Mutational analysis of a nanobody designed against a ribonuclease P protein

The target is the ribonuclease P protein component from Chloroflexota.

Target sequence: MSPIRIKKENRLRKTKEFSLVYSKGDSWVNELLVLKAMPNGIQGVTRFGFSVGKRAGNAVVRNTIKRRTREAVRHIPIVDGWDLVFIAKSRANKAKYNQLLSSVHNLLEKASLLNTGTTSQE

Starting nanobody sequence: QVQLVESGGGLVQAGDSLTLSCAASGRTFSRSVMGWFRQHPGKEREFVASIWVKWDTPYYADSVKGRFTISRDDVKNMVYLQMNSLKPEDTAVYYCAANTLRYNWNDPESYDYWGQGTQVTVSS

This is the structural model for those sequences.
Amino acid sequence: MSPIRIKKENRLRKTKEFSLVYSKGDSWVNELLVLKAMPNGIQGVTRFGFSVGKRAGNAVVRNTIKRRTREAVRHIPIVDGWDLVFIAKSRANKAKYNQLLSSVHNLLEKASLLNTGTTSQE
Amino acid sequence: QVQLVESGGGLVQAGDSLTLSCAASGRTFSRSVMGWFRQHPGKEREFVASIWVKWDTPYYADSVKGRFTISRDDVKNMVYLQMNSLKPEDTAVYYCAANTLRYNWNDPESYDYWGQGTQVTVSS
């Protein structure tokens, strides 16, 4: 399955977009990440935001975690019509890419946001 | 278990308005996607509108955008479909449905609970 391309339209960009997801979204948690998510009312569009807790390291470390988490999300099929924010916890600074990928997948599974098929889901 | 009961159908003239109601029983209403589907004679059920109850987030089929409005009342466990500017092609049996899987909001196969339907007939 091809990675999902994260285009400009698939990115949460504005502070108030993040704030809405933080205030109204549901939350799921594991050892490396927090996921906050809510429906966005836009057919065919899922948008992604990435945040890193300041305890995870300096700016270089935090940017590295963001890039790796974003890359992991690209490999996982996700349902349309949602705004998602992935928040990396401090432990994420020591995680290997495969651990981040598993962590992302686990949260999407817990949230029932994996796109497990292209048609009727039973 | 969720039980759904539609009401408000009937015979109207083109250009009229009509409100359909769906009473839901069960404790999962607030975490569900609630939907309206319709079935024209001899056709498969087609998506009309849905709403993520928790977030009050609606979606509409293109054929009804701007004319129909879906809404909900969390206290009464009701979902409504306000249908304005009705056309003869809106004639169908309208079904209320609940989807507890929380995705594929426009696919009838994703809805696990269904009402018995209410007839809407729009004469020209």

All structures and changes in binding described here are computational predictions, and none has been confirmed by measurement.

1. The first round introduces Y59L in CDR2 of the binder (numbering is sequential along each chain). The starting design cannot be placed reliably on the target, so the partners of Tyr59 are unknown. With the binder modified in this way, its predicted affinity falls. The leucine variant has no dependable placement either, and no contact can explain the loss. The starting design remains the baseline.

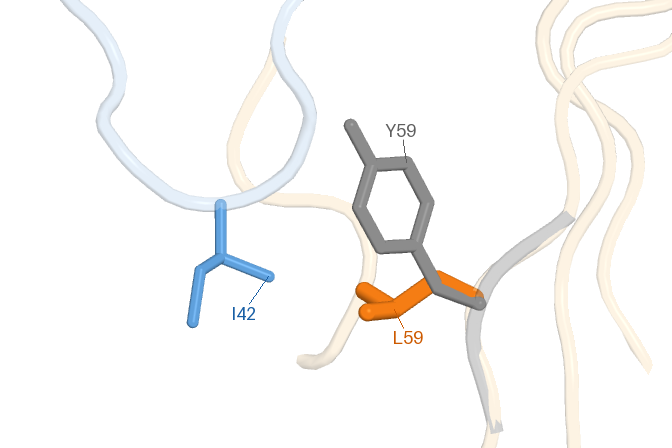
Y59L near target Ile42, with the old binder laid onto the new pose, the old side chain in gray, the new one in orange and the target in blue. In every panel, a dashed line is a polar contact in that particular model; the text counts only contacts that most of the models share.

2. The mutation W55Q exchanges a large aromatic side chain in CDR2, whose partners are likewise undefined, for a polar amide. It pushes predicted binding downward. The position of the binder stays uncertain, so the loss of a useful nonpolar surface is only a conjecture. Tryptophan is retained.

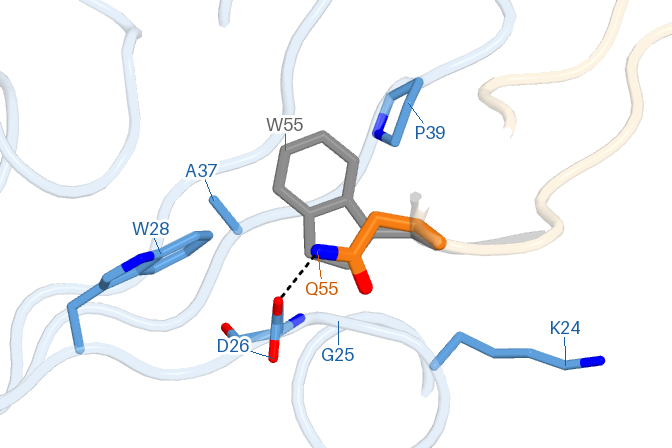
W55Q with target Lys24, Asp26, Trp28 and Pro39, the old binder being laid onto the new pose.

3. In CDR3, W105Y replaces another tryptophan to which no contacts can be assigned. The consequence is that predicted binding improves. The binder now adopts a credible pose, in which Tyr105 rests against target Gln43 and Asp80 and hydrogen-bonds to the backbone of Gly44. Tyrosine probably suits these polar loops because it combines a smaller aromatic face with a terminal hydroxyl. The W105Y design becomes the baseline.

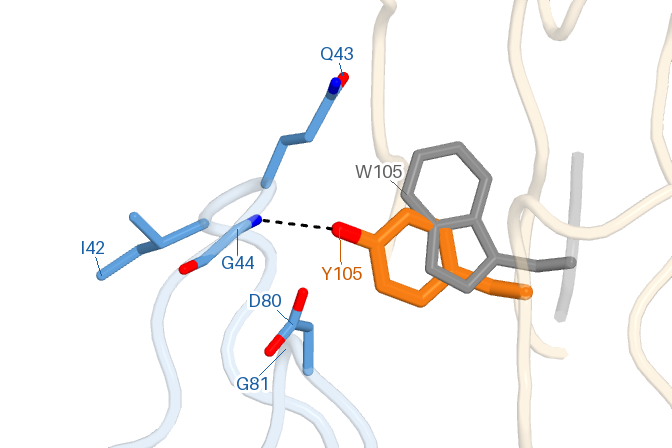
W105Y among target Ile42, Gln43, Gly44, Asp80 and Gly81.

4. The double mutation Y59F/Y105V alters two binder tyrosines. In the baseline, Tyr59 lies against target Pro39, Gly41, Ile42 and Gly81 and hydrogen-bonds to the backbones of Asn40, Gly41 and Gly81, while Tyr105 engages target Gln43, Gly44 and Asp80. Through this change, computed affinity falls steeply. A reliable pose is no longer found. Removing both hydroxyls and one ring plausibly releases the target loops, although the loss cannot be apportioned between the mutations. Neither is kept.

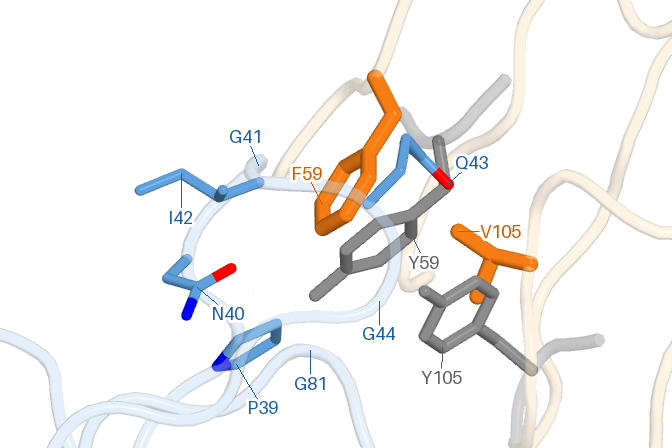
Y59F/Y105V beside the target segment from Pro39 to Gly44 and target Gly81.

5. The mutation T57R places a long, charged side chain in CDR2, where binder Thr57 sits against target Pro39. It drives predicted binding sharply downward. The complex again lacks a well-defined arrangement, which suggests that arginine does not fit where the compact threonine meets the proline ring. The baseline is unchanged.

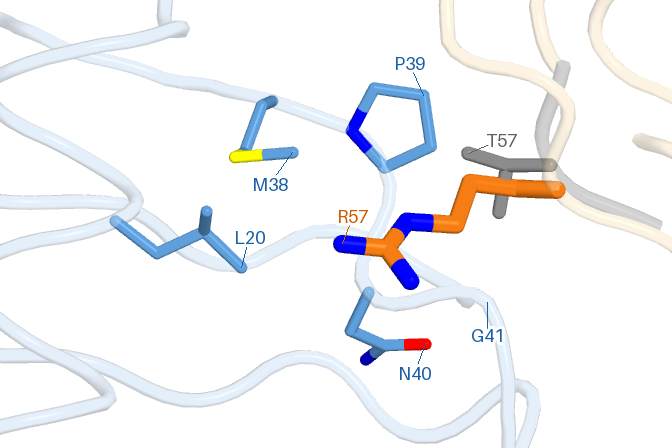
T57R with target Leu20, Met38, Pro39, Asn40 and Gly41.

6. The next mutation, P58H, affects a CDR2 proline that only grazes target Gly41. In this case modelled binding holds at about the same level. Histidine makes the same marginal contact, while binder Tyr105 ceases to lie against target Asp80. Position 58 appears too peripheral for this exchange to matter much, and the baseline keeps its proline.

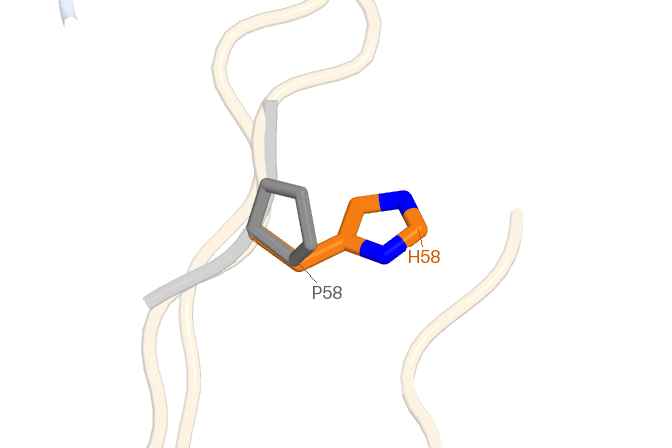
P58H, with no target residue near enough to be drawn.

7. The mutation Y103R replaces a CDR3 tyrosine that leans on target Trp82, Ser112 and Leu113. With this modification, the predicted affinity of the binder rises greatly. Arg103 preserves that packing, hydrogen-bonds through its own backbone to target Trp82, and also bonds to the backbone of target Ala111. Elsewhere, binder Thr57 gains contact with target Asn40. The aliphatic stem of arginine can probably stand in for the ring, while its guanidinium group is well suited to a backbone carbonyl at the end of a helix. The baseline now carries Y103R/W105Y.

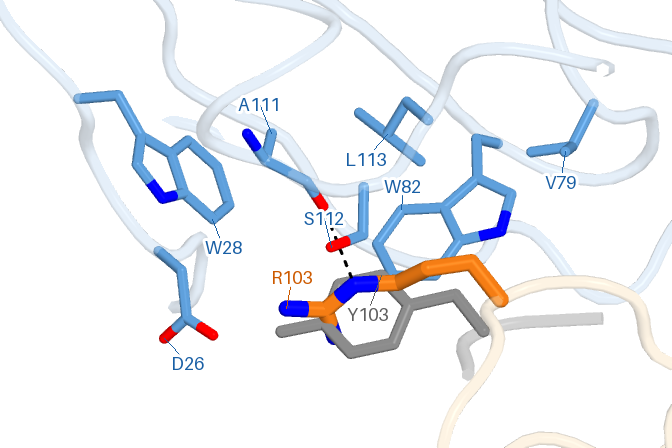
Y103R with target residues including Trp82, Ala111, Ser112 and Leu113.

8. This round combines two mutations, R31T/Y105D. Binder Arg31, in CDR1, forms a salt bridge with target Asp26, and binder Tyr105 contacts target Gln43, Gly44 and Asp80. Together the mutations push predicted binding far downward. Neither new residue keeps a lasting contact. Binder Tyr59 gains packing with target Gln43, but binder Thr57 loses target Asn40 and the backbone of binder Arg103 loses its bond to target Trp82. The missing salt bridge, the missing ring and a negative charge near target Asp80 could each contribute. The pair is discarded.

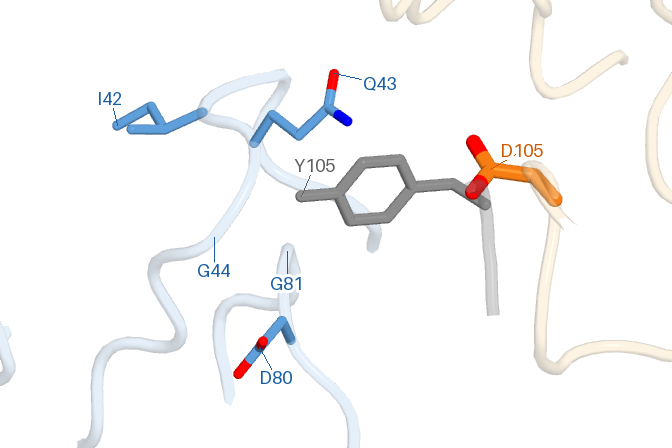
Y105D with target Ile42, Gln43, Gly44, Asp80 and Gly81.

9. The mutation N104Y enlarges a CDR3 residue that makes only glancing contact with target Val79 and Asn115. As a consequence, computed binding worsens severely. Tyr104 nevertheless settles against Val79 and hydrogen-bonds to Asn115, so the contacts do not explain the result. A bulky ring between binder Arg103 and Tyr105 may strain the loop. Asparagine stays in the baseline.

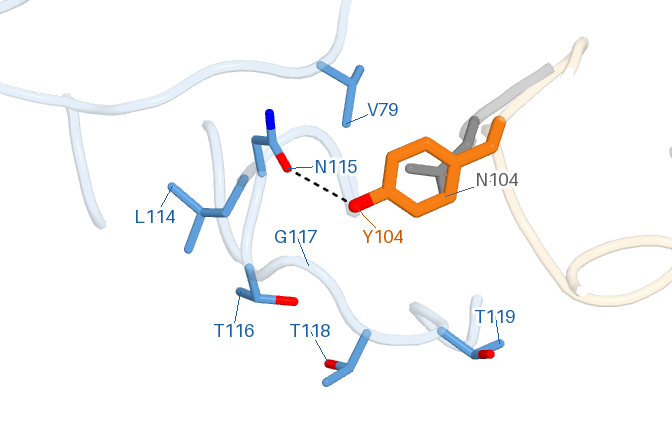
N104Y with target Val79 and the target segment from Leu114 to Thr119.

10. At the same position, N104G removes the side chain of the residue that brushes target Val79 and Asn115. Modified in this way, the binder declines in predicted affinity. Gly104 has no persistent partner, and binder Arg103 loses its packing and backbone bond with target Trp82 as well as its bond to target Ala111. New hydrogen bonds, from binder Tyr105 to target Asp80 and from binder Asn106 to target Gln43, evidently do not compensate. Since both a larger and a smaller residue fare worse, Asn104 may serve mainly to shape CDR3, and it is retained.

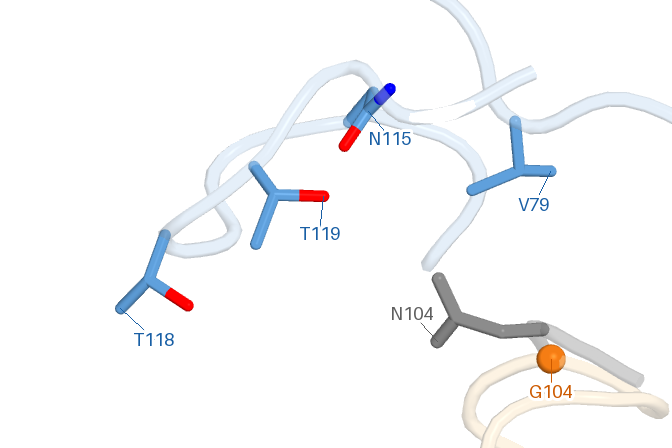
N104G near target Val79, Asn115, Thr118 and Thr119.

11. The mutation D107R reverses the charge of a CDR3 residue that has no stable contact with the target. It leaves predicted binding essentially where it was. Arg107 hydrogen-bonds to target Asn115, and further bonds join the backbone of binder Tyr60 to target Gln43 and binder Tyr105 to target Asp80. Such polar contacts may do little more than repay the cost of displacing water. The mutation is not adopted.

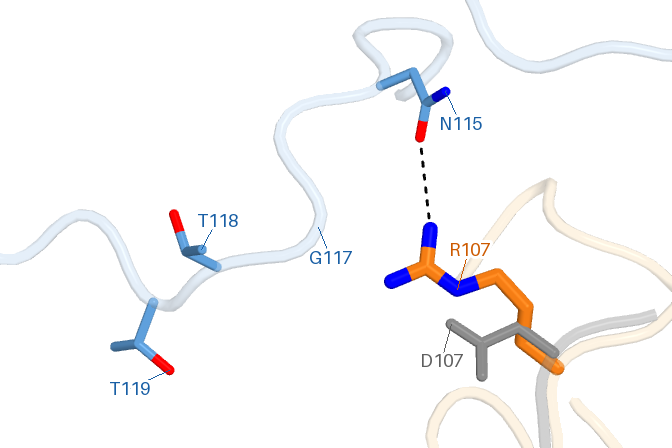
D107R with target Asn115, Gly117, Thr118 and Thr119.

12. The pair N104Q/N106Q lengthens two binder asparagines by one methylene each. Asn104 lightly touches target Val79 and Asn115, whereas Asn106 has no regular partner. The predicted consequence is that binding worsens. Gln104 lies against target Val79 and Gln106 hydrogen-bonds to target Gln43, which offers no evident reason for the decline. The result is compatible with a structural role for Asn104, but the two effects are not separated. Both asparagines remain.

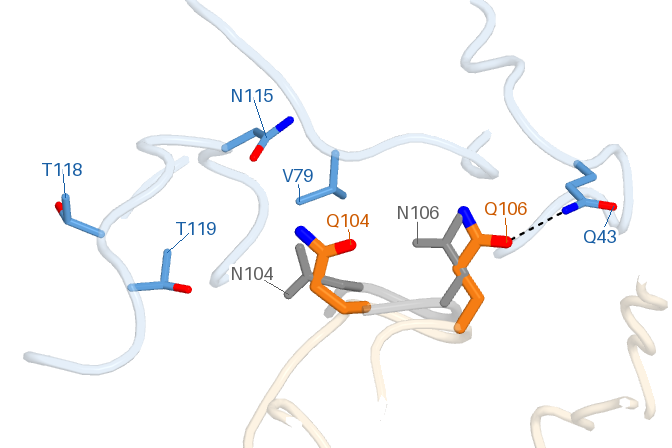
N104Q/N106Q with target Gln43, Val79, Asn115, Thr118 and Thr119.

13. In Y105F/S110N, the hydroxyl is removed from binder Tyr105, which rests on target Gln43 and Asp80 and bonds to the Gly44 backbone. Binder Ser110 makes no sustained contact. The combination sends modelled binding steeply downward. Phe105 retains only target Gln43, and Asn110 just reaches target Thr119. Binder Thr57 also loses target Asn40, and binder Arg103 its backbone bond to target Trp82. The hydroxyl plausibly helps to hold CDR3 in place, in keeping with rounds 4 and 8, although each of these comparisons includes a second mutation. The baseline stands.

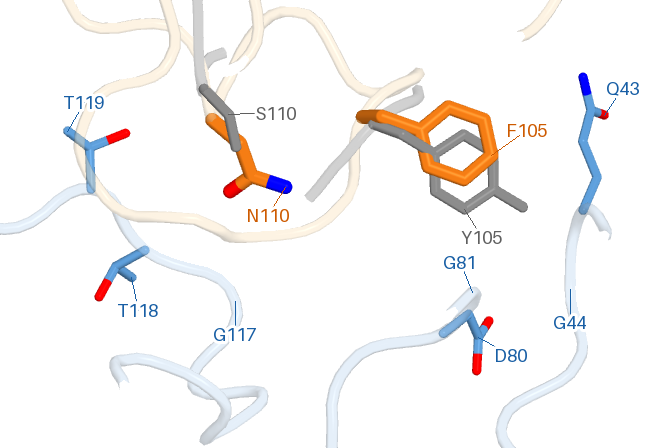
Y105F/S110N with target residues including Gln43, Gly44, Asp80 and Thr119.

14. The pair W52F/L101K alters binder Trp52, which lies against target Pro39 and Trp82 from CDR2, and binder Leu101, a CDR3 residue without a lasting partner. Through these mutations, predicted affinity rises. Phe52 keeps the same partners, Lys101 skims target Ser112, and binder Thr57 gives up its contact with target Asn40. The smaller ring may fit more comfortably, or lysine may suit an exposed site better than leucine, but the contacts do not decide between them. Both mutations enter the baseline.

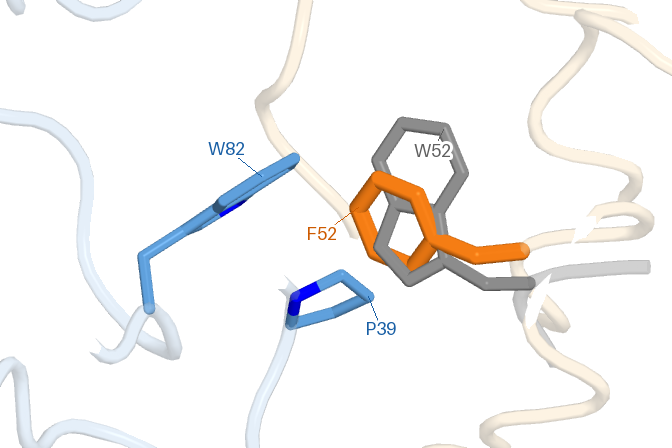
W52F beside target Pro39 and Trp82.

15. The pair D107R/E109D changes two acidic CDR3 residues, neither of which engages the target consistently. Here computed binding holds roughly steady. Arg107 and Asp109 make only faint contact with target Thr118 and Gly117, respectively. As in round 11, reaching toward the C-terminal stretch of the target seems to add little, and the pair is not carried forward.

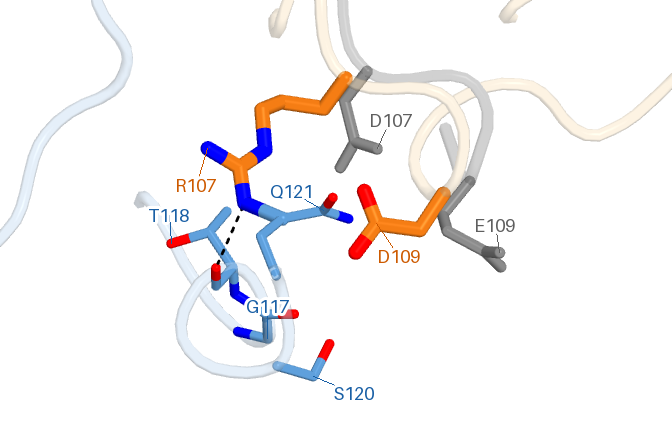
D107R/E109D with target Gly117, Thr118, Ser120 and Gln121.

The best design overall is that of round 14, which carries W52F/L101K/Y103R/W105Y. It has a well-defined modelled interface and is predicted to bind far better than the starting nanobody.

Final sequence: QVQLVESGGGLVQAGDSLTLSCAASGRTFSRSVMGWFRQHPGKEREFVASIFVKWDTPYYADSVKGRFTISRDDVKNMVYLQMNSLKPEDTAVYYCAANTKRRNYNDPESYDYWGQGTQVTVSS

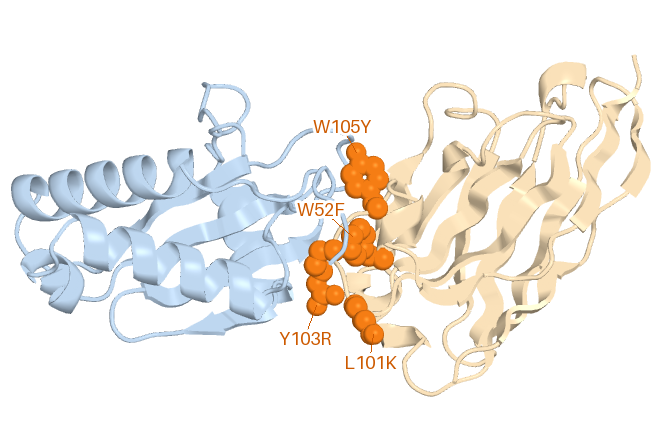
The final complex, with the target in pale blue, the binder in pale orange and the side chains of W52F/L101K/Y103R/W105Y as orange spheres.

Taken together, the predictions favor side chains that both lie against the target's loops and hydrogen-bond to their backbone. Binder positions 59 and 105 are best served by tyrosine, which does this at target Asn40 to Gly44 and Asp80 to Gly81. Arginine is strongly preferred to tyrosine at binder position 103, against target Trp82, Ser112 and Leu113, although its bond to Ala111 is not evident in the final model.

Around target Pro39 and Trp82, the models favor aromatic residues at binder positions 52 and 55, with a compact threonine at 57 beside the proline. Binder Trp55 also contacts target Asp26 and Met38 and bonds to the Lys24 backbone. In the final model, binder Lys54 supplies the salt bridge to target Asp26, and the backbone of binder Tyr60 bonds to target Gln43.

The predictions disfavor the tested replacements of binder Trp55, Tyr59 and Tyr105, arginine at 57, and either a bulky ring or glycine in place of Asn104. The changes tried at binder positions 58, 107 and 109 make little difference. Added contacts at the edge of this site are therefore a poor guide to predicted affinity, which appears to depend more on preserving the central packing and backbone hydrogen bonds.